Mutations in a minibinder against small nuclear ribonucleoprotein F

The site on small nuclear ribonucleoprotein F poses a mixed chemical problem. Nonpolar side chains lie among charged groups and exposed backbone, so a binder must cover greasy surface without stranding polar atoms away from water. All structures and binding outcomes described here are computational predictions, not measurements.

Target sequence: MSLPLNPKPFLNGLTGKPVMVKLKWGMEYKGYLVSVDGYMNMQLANTEDYIDGALSGHLGDVLIRCNNVRYIRGVEEEEEDGEMRE

Starting 93-residue binder: PLNFDPHNLSPGEVEIIKRLIRQQLSEIRREYRLYLGTKDFAEFKDWALKNLNALPMVFALMRPEVVESDPQLIQLLAEVEDLKDEIMAQPNQ

Backbone model:
């Protein structure tokens, strides 16, 4: 009963990196992907809540149930060369 | 075989993904009919839900404009969610 599509390797590649998660309700979370479990639930750290691109709150550690996720991508982070831009 | 990059899919890769999702749904539906009402249904349900949670995540990793502009992808996502809801509604016995 193996399945031909498995998103977990790609999600594992995002672990430890900043991600943006858009929820089905229109809210967006931006935080660091800490873990993904076998049910595709995700734990984010330092999570910020955005509505229409505007910061709406700081949530800290958040568990995101997979069925609430509409879109997820890695957020391109500035080069790690010892200095932060902006 | 190389992993697809879901954020940067060619049209051909999108068609492969559709085929694989359809194949996966067909397998889950077949197993569902075999196990419904049996003593093994709880084990099937756990397996099925793990896989039915993974499929929406494939869509979530794709660019929204790809999914939203493709009626077949929209239909497949709806089928995945509908099957998940149907299986979750069944008792574990």
């Amino acid at each position: 009963m193996s399945l031909p599509l498995n998103p977990k390797p790609f999600l594992n590649g995002l672990t430890g990196k900043p991600v943006m998660v858009k929820l089905k309700w229109g809210m967006e979370y931006k935080g660091y992907l800490v873990s993904v479990d076998g049910y595709m639930n995700m734990q984010l750290a330092n999570t910020e809540d955005y509505i229409d691109g505007a910061l709406s709150g700081h949530l800290g550690d958040v568990l995101i149930r997979c069925n609430n996720v509409r879109y997820i991508r890695g957020v391109e982070e500035e080069e790690e060369d010892g200095e932060m831009r902006e | 075989p190389l992993n697809f990059d879901p954020h940067n899919l060619s049209p051909g890769e999108v068609e492969i993904i559709k085929r694989l999702i359809r194949q996966q749904l067909s397998e889950i539906r077949r197993e569902y009919r075999l196990y419904l009402g049996t003593k093994d249904f709880a084990e099937f349900k756990d397996w099925a839900l793990k896989n039915l949670n993974a499929l929406p995540m494939v869509f979530a990793l794709m660019r929204p404009e790809v999914v939203e502009s493709d009626p077949q992808l929209i239909q497949l996502l709806a089928e995945v969610e509908d099957l998940k809801d149907e299986i979750m509604a069944q008792p574990n016995q």

Each round mutates the working design, the best binder found so far.

Round 1. Isoleucine 17 to aspartate is paired with proline 64 to valine. In helix 1, Ile17 grazes target Leu5, while in helix 3, Pro64 rests on target Tyr71. The pair is predicted to leave a poorer binder and is dropped. No reliable bound structure emerges, though a charge beside nonpolar Leu5 may be costly.

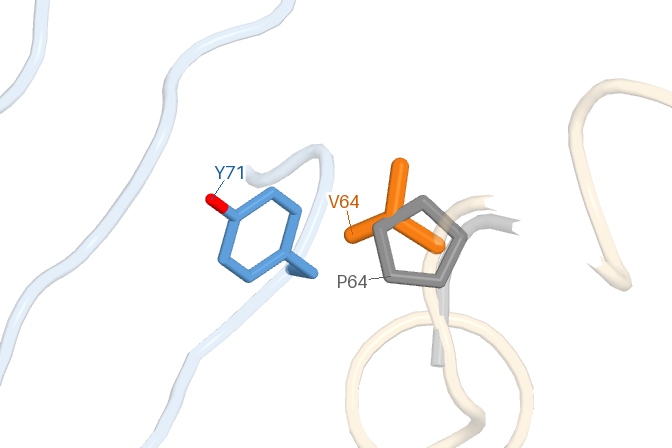
Proline 64 to valine near target Tyr71, with the old side chain gray, the new one orange and target residues blue. Only one of the repeated predictions is pictured each time, with dashes for its possible hydrogen bonds; a bond that most other predictions lack is treated as absent in the text.

Round 2. The mutations are aspartate 5 to tryptophan, tryptophan 47 to methionine and lysine 84 to histidine. The original residues respectively brush target Phe10, lie against Met1 and skim Asn67. In the model, the set seems unfavorable to binding. The variant's placement is uncertain, so contacts offer no explanation.

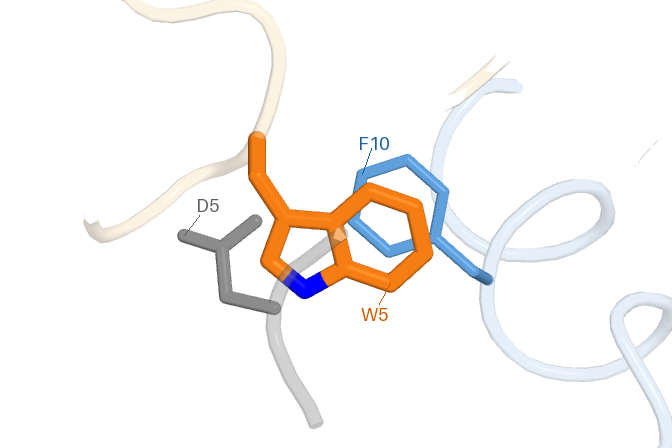
Aspartate 5 to tryptophan near target Phe10, with the variant overlaid on the earlier design's pose.

Round 3. Proline 6 to isoleucine accompanies alanine 54 to valine. Pro6, in the binder's opening loop, meets target Phe10, and Ala54, in helix 2, meets target Pro7. The mutations are expected to lower affinity. No dependable complex is obtained, but branched valine may crowd Pro7.

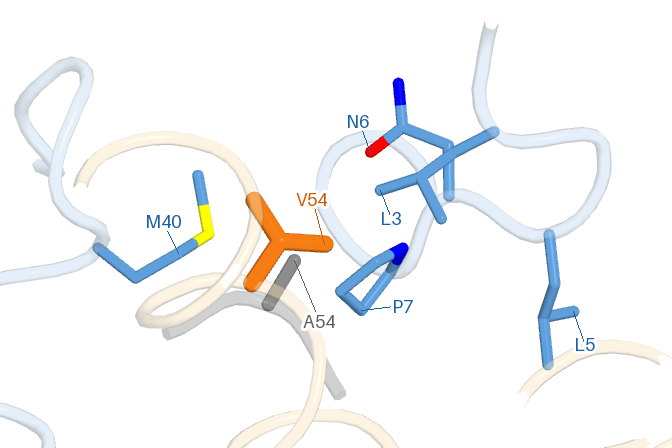
Alanine 54 to valine among target Leu3, Leu5, Pro7 and Met40.

Round 4. Proline 6 to leucine now joins alanine 54 to valine, at the same contacts with target Phe10 and Pro7. One would expect this variant to bind more weakly than the working design. Its position is again unresolved. Suspicion falls on the shared valine, although both rounds also remove the proline.

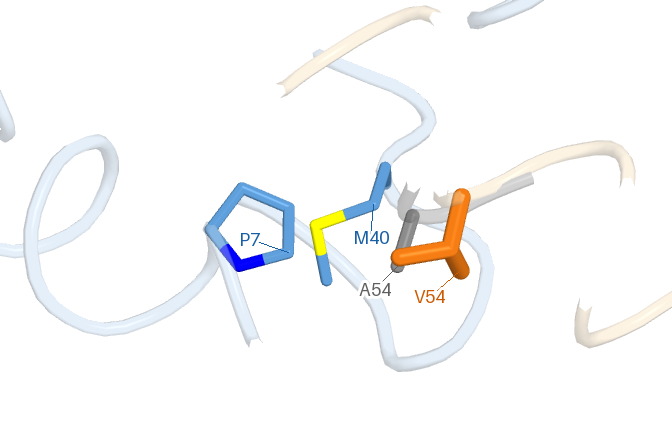
Alanine 54 to valine beside target Pro7 and Met40.

Round 5. Alanine 60 to tyrosine is combined with proline 64 to leucine. Ala60, in helix 2, forms a backbone-to-backbone hydrogen bond with target Ile72, and Pro64 touches neighboring Tyr71. With these changes, the target is predicted to find the binder a looser partner. The geometry is uncertain, but larger side chains could hold the binder off this strand.

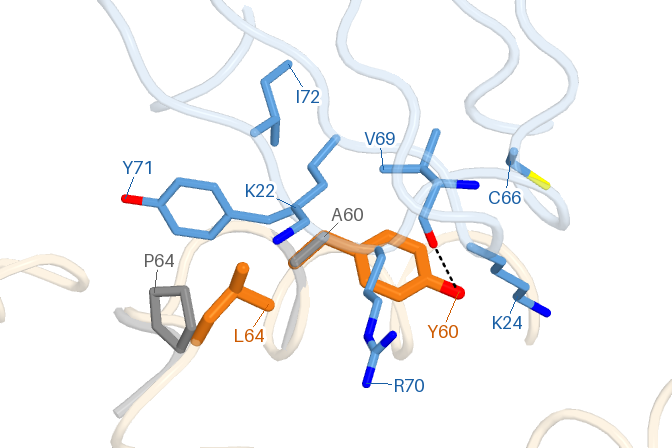
Alanine 60 to tyrosine and proline 64 to leucine near target Val69, Arg70, Tyr71 and Ile72.

Round 6. Histidine 7 to glutamine alters a loop contact with target Arg73, and asparagine 51 to histidine alters a helix 2 contact with target Leu3. The binder is predicted to be about as good as before, so the starting design stays. Gln7 only brushes target residues 71 to 73, while His51 keeps Leu3. Binder Phe4 and Ile28 gain target Phe10 and Leu3, respectively, perhaps in compensation.

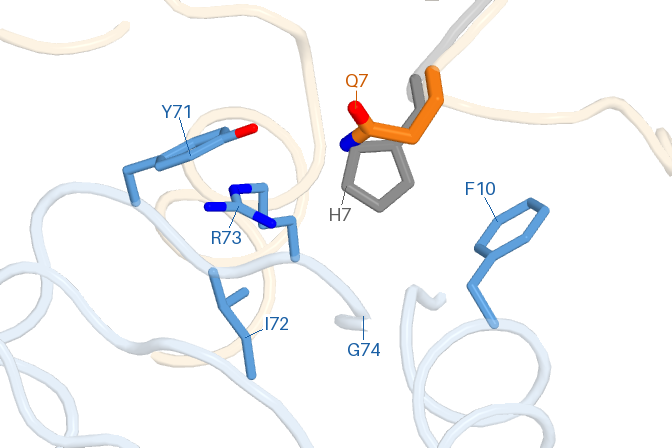
Histidine 7 to glutamine near target Phe10, Tyr71, Ile72 and Arg73.

Round 7. The mutations are glutamine 24 to leucine, tryptophan 47 to methionine and alanine 60 to phenylalanine. Gln24, in helix 1, lies against target Leu3 and Pro4 and hydrogen-bonds to the Leu5 backbone; the other two meet target Met1 and Ile72. The combination appears strongly unfavorable to computed binding. No trustworthy structure results, but a leucine side chain cannot supply glutamine's hydrogen bond, which may contribute.

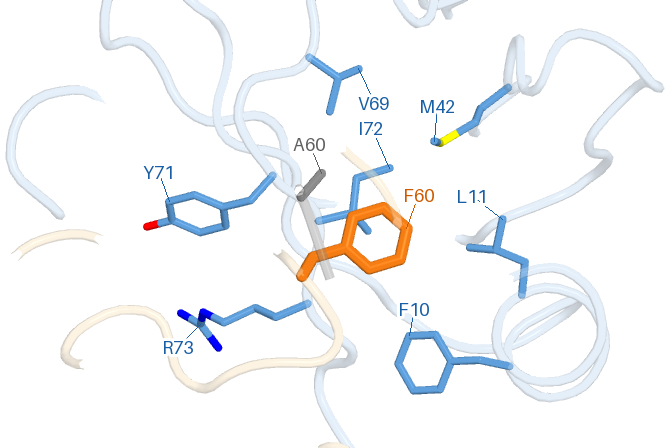
Alanine 60 to phenylalanine among target Phe10, Leu11, Tyr71 and Ile72.

Round 8. Glutamine 24 to valine, asparagine 53 to tyrosine and alanine 60 to tyrosine replace residues that hydrogen-bond to the target backbone at Leu5, Tyr39 and Ile72, respectively. Affinity is expected to fall. The binder cannot be placed with confidence, plausibly because these polar anchors are disturbed together.

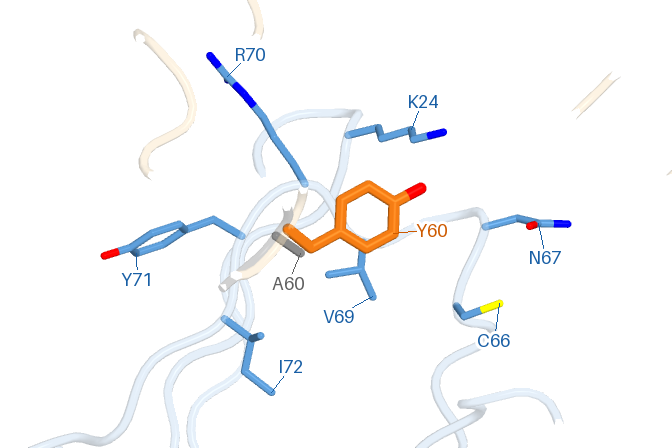
Alanine 60 to tyrosine near target Cys66, Val69, Tyr71 and Ile72.

Round 9. Proline 6 to tyrosine, leucine 20 to alanine and asparagine 51 to histidine enter together. Pro6 touches target Phe10, Leu20 in helix 1 covers target Pro4 and Leu5, and Asn51 meets target Leu3. One would expect tighter binding from this variant, which becomes the working design. Tyr6 keeps Phe10, Ala20 keeps Leu5, and His51 only grazes Leu3. Binder Asn53 now leans on target Tyr39 but loses its hydrogen bond. Aromatic pairing with Phe10 may help, although no mutation is tested alone.

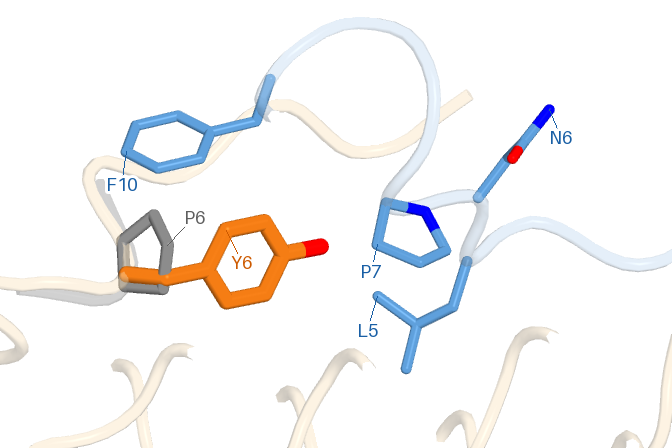
Proline 6 to tyrosine beside target Leu5, Asn6, Pro7 and Phe10.

Round 10. Leucine 49 to glutamate comes with the reversal of histidine 51 to asparagine. The outgoing helix 2 residues make only glancing contact with target Tyr39 and Leu3, respectively. The target is predicted to find this binder a much tighter partner, and both mutations are kept. Glu49 settles against Tyr39, and Asn51 regains Leu3, which binder Ile28 also reaches. Binder Asn53 recovers its hydrogen bond and adds target Met40. Glutamate may suit the partly polar tyrosine, but the reversal could share the credit.

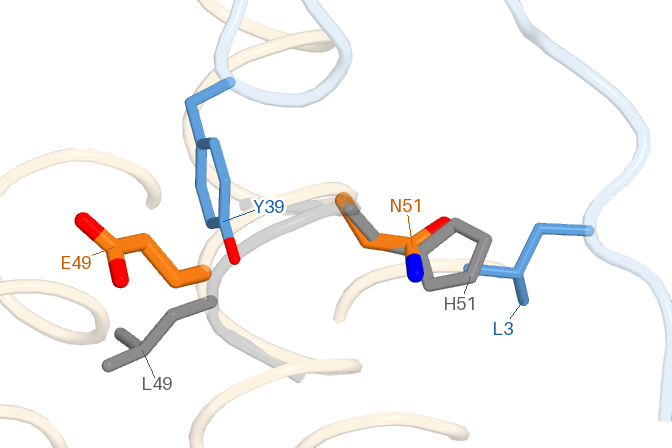
Leucine 49 to glutamate and histidine 51 to asparagine with target Leu3 and Tyr39.

Round 11. The mutations are histidine 7 to phenylalanine, lysine 50 to tyrosine and glutamate 81 to tryptophan. His7 touches target Phe10 and Arg73 and hydrogen-bonds to the Gly74 backbone, Lys50 lies along target Tyr39, and Glu81 forms a salt bridge with target Lys24. The set is predicted to leave a far poorer binder. Phe7 retains only Arg73, Tyr50 shifts to target Gly38 and Met40, and Trp81 rests on target Lys24 and Asn67. Binder Asp46 also loses its hydrogen bond to Tyr39. The new packing probably cannot repay the lost polar interactions.

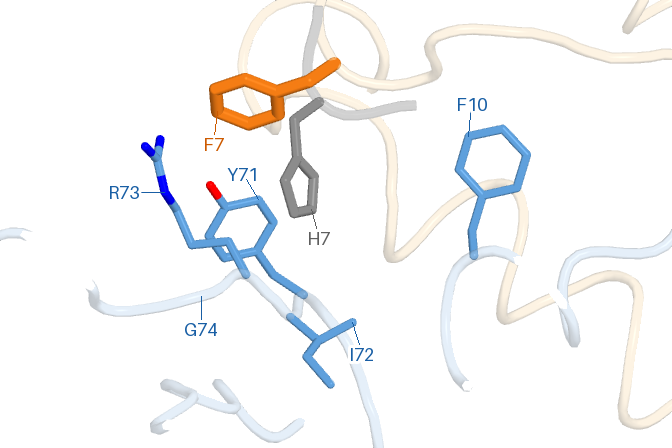
Histidine 7 to phenylalanine near target Phe10, Arg73 and Gly74.

Round 12. Leucine 2 to valine, glutamine 24 to asparagine and alanine 54 to lysine are combined. Leu2 and Gln24 cover the target's N-terminal loop, hydrogen-bonding to its backbone at Pro4 and Leu5, while Ala54 touches target Pro7 and Met40. The changes seem unfavorable to modelled binding. Val2 has no lasting contact, Asn24 merely skims the loop, and Lys54 meets target Asn6, Pro7 and Met40. Asparagine may be too short to preserve glutamine's hydrogen bond.

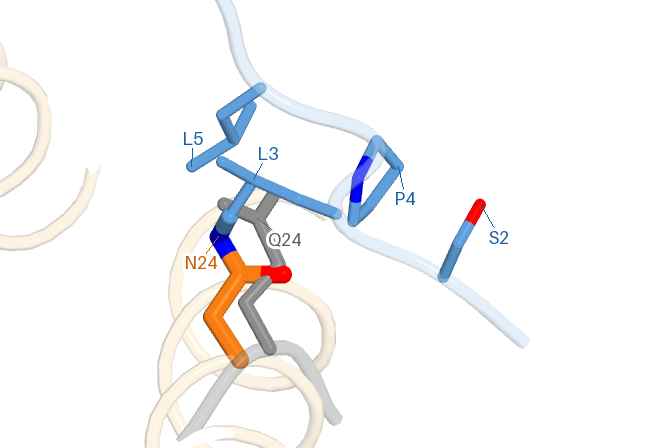
Glutamine 24 to asparagine beside target Ser2, Leu3, Pro4 and Leu5.

Round 13. The mutations are alanine 20 to glutamate, glutamate 27 to lysine and asparagine 53 to phenylalanine. Ala20 touches target Leu5, Glu27 meets target Met1 and Leu3, and Asn53 hydrogen-bonds to target Tyr39 while contacting Met40 and Cys66. Affinity is expected to drop sharply. Glu20 reaches target Pro4 and Leu5, Lys27 keeps only Leu3, and Phe53 scarcely reaches Cys66. Loss of the asparagine anchor is a likely cause, though charge beside Leu5 may add to it.

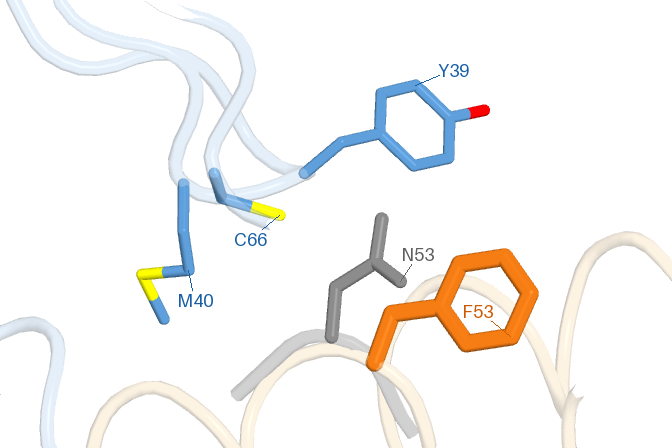
Asparagine 53 to phenylalanine near target Tyr39, Met40 and Cys66.

Round 14. Proline 56 to lysine is paired with lysine 84 to tyrosine. Pro56, in helix 2, has no persistent target contact, and Lys84, in helix 4, brushes target Cys66. One would expect this variant to bind more tightly, and it becomes the working design. Lys56 lies against Cys66 and hydrogen-bonds to target Asn67, which Tyr84 also contacts. Binder Met57 gains target Met42, while contacts along the target's N-terminal loop reshuffle and the hydrogen bond to Pro4 disappears. Engaging Asn67 may explain the gain, as may removing a proline from a helix.

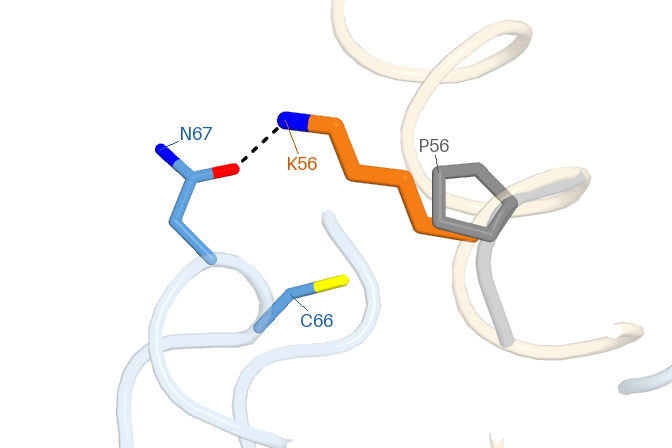
Proline 56 to lysine beside target Cys66 and Asn67.

Round 15. Alanine 54 to serine and valine 58 to alanine change helix 2 residues that touch target Pro7, with Val58 also reaching Leu5. The target is predicted to find an essentially unchanged partner, and neither mutation is kept. Both new residues hold Pro7, although binder positions 2 and 58 lose Leu5. Small side chains appear to suffice here.

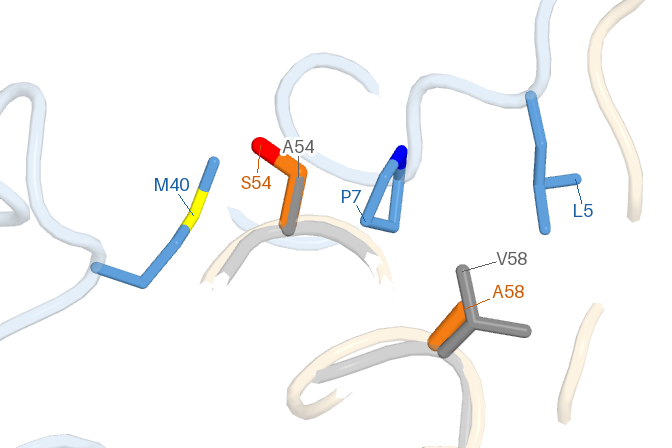
Valine 58 to alanine and alanine 54 to serine near target Leu5, Pro7 and Met40.

Round 16. The mutations are lysine 50 to serine, valine 58 to isoleucine and proline 64 to tyrosine. Lys50 contacts target Tyr39, Val58 target Leu5 and Pro7, and Pro64 target Tyr71. The result is predicted to be a poorer binder than the working design. Those contacts all persist, while Ser50 hydrogen-bonds to the target Gly38 backbone and Tyr64 adds target Arg70. With both gains and losses along the target's N-terminal loop, the contacts do not clearly explain the decline.

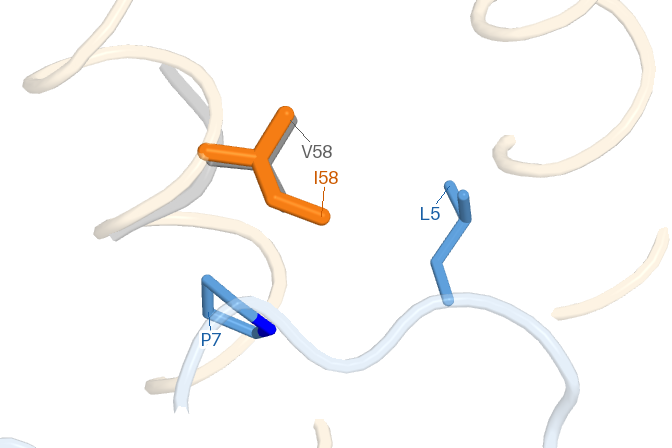
Valine 58 to isoleucine beside target Leu5 and Pro7.

Round 17. Valine 14 to isoleucine, glutamine 23 to glutamate and alanine 54 to serine are combined. In helix 1, Val14 makes no stable target contact and Gln23 touches target Ser2; Ala54 meets target Pro7. The set seems inconsequential for predicted binding and is not adopted. Ile14 remains unengaged, Glu23 only grazes Ser2, and Ser54 keeps Pro7. Binder Leu2 releases target Leu3 and Leu5, suggesting that these peripheral contacts matter little.

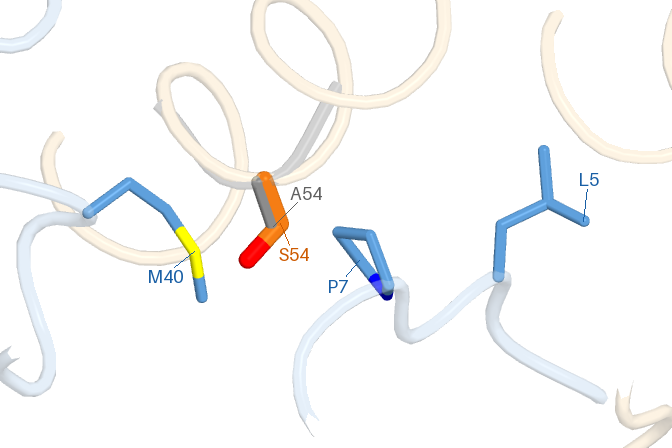
Alanine 54 to serine near target Leu5, Pro7 and Met40.

The best design is that of round 14, predicted to bind far better than the start. It carries proline 6 to tyrosine, leucine 20 to alanine, leucine 49 to glutamate, proline 56 to lysine and lysine 84 to tyrosine.

Final sequence: PLNFDYHNLSPGEVEIIKRAIRQQLSEIRREYRLYLGTKDFAEFKDWAEKNLNALKMVFALMRPEVVESDPQLIQLLAEVEDLYDEIMAQPNQ

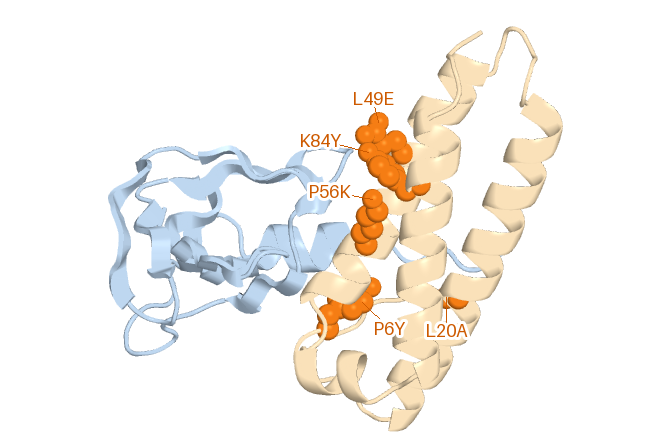
The final complex, with the target pale blue, the binder pale orange and side chains that differ from the start as orange spheres.

The predictions favor a nonpolar center, with binder Met57 and Leu61 covering target Pro7, Phe10, Leu11, Met40, Met42 and Ile72, and binder Ala20, Ile21 and Val58 against target Leu5. Around it, they favor hydrogen bonds to the target backbone from the amide side chains of Gln24 and Asn53 and from the backbone of Ala60. Position 54 appears to want a small residue, alanine or serine. At the rim, the favored design sets aromatic Tyr6 and His7 against target Phe10, charged Asp46, Glu49 and Lys50 around target Tyr39, Lys56 and Tyr84 at target Asn67, and acidic Glu81 opposite target Lys24.

The predictions disfavor variants that replace binder Gln24, Asn53 or Pro64, put valine or lysine at position 54, add an aromatic ring at position 60, or trade polar partners for bulk. Because every round combines mutations, these preferences at single positions remain inferences.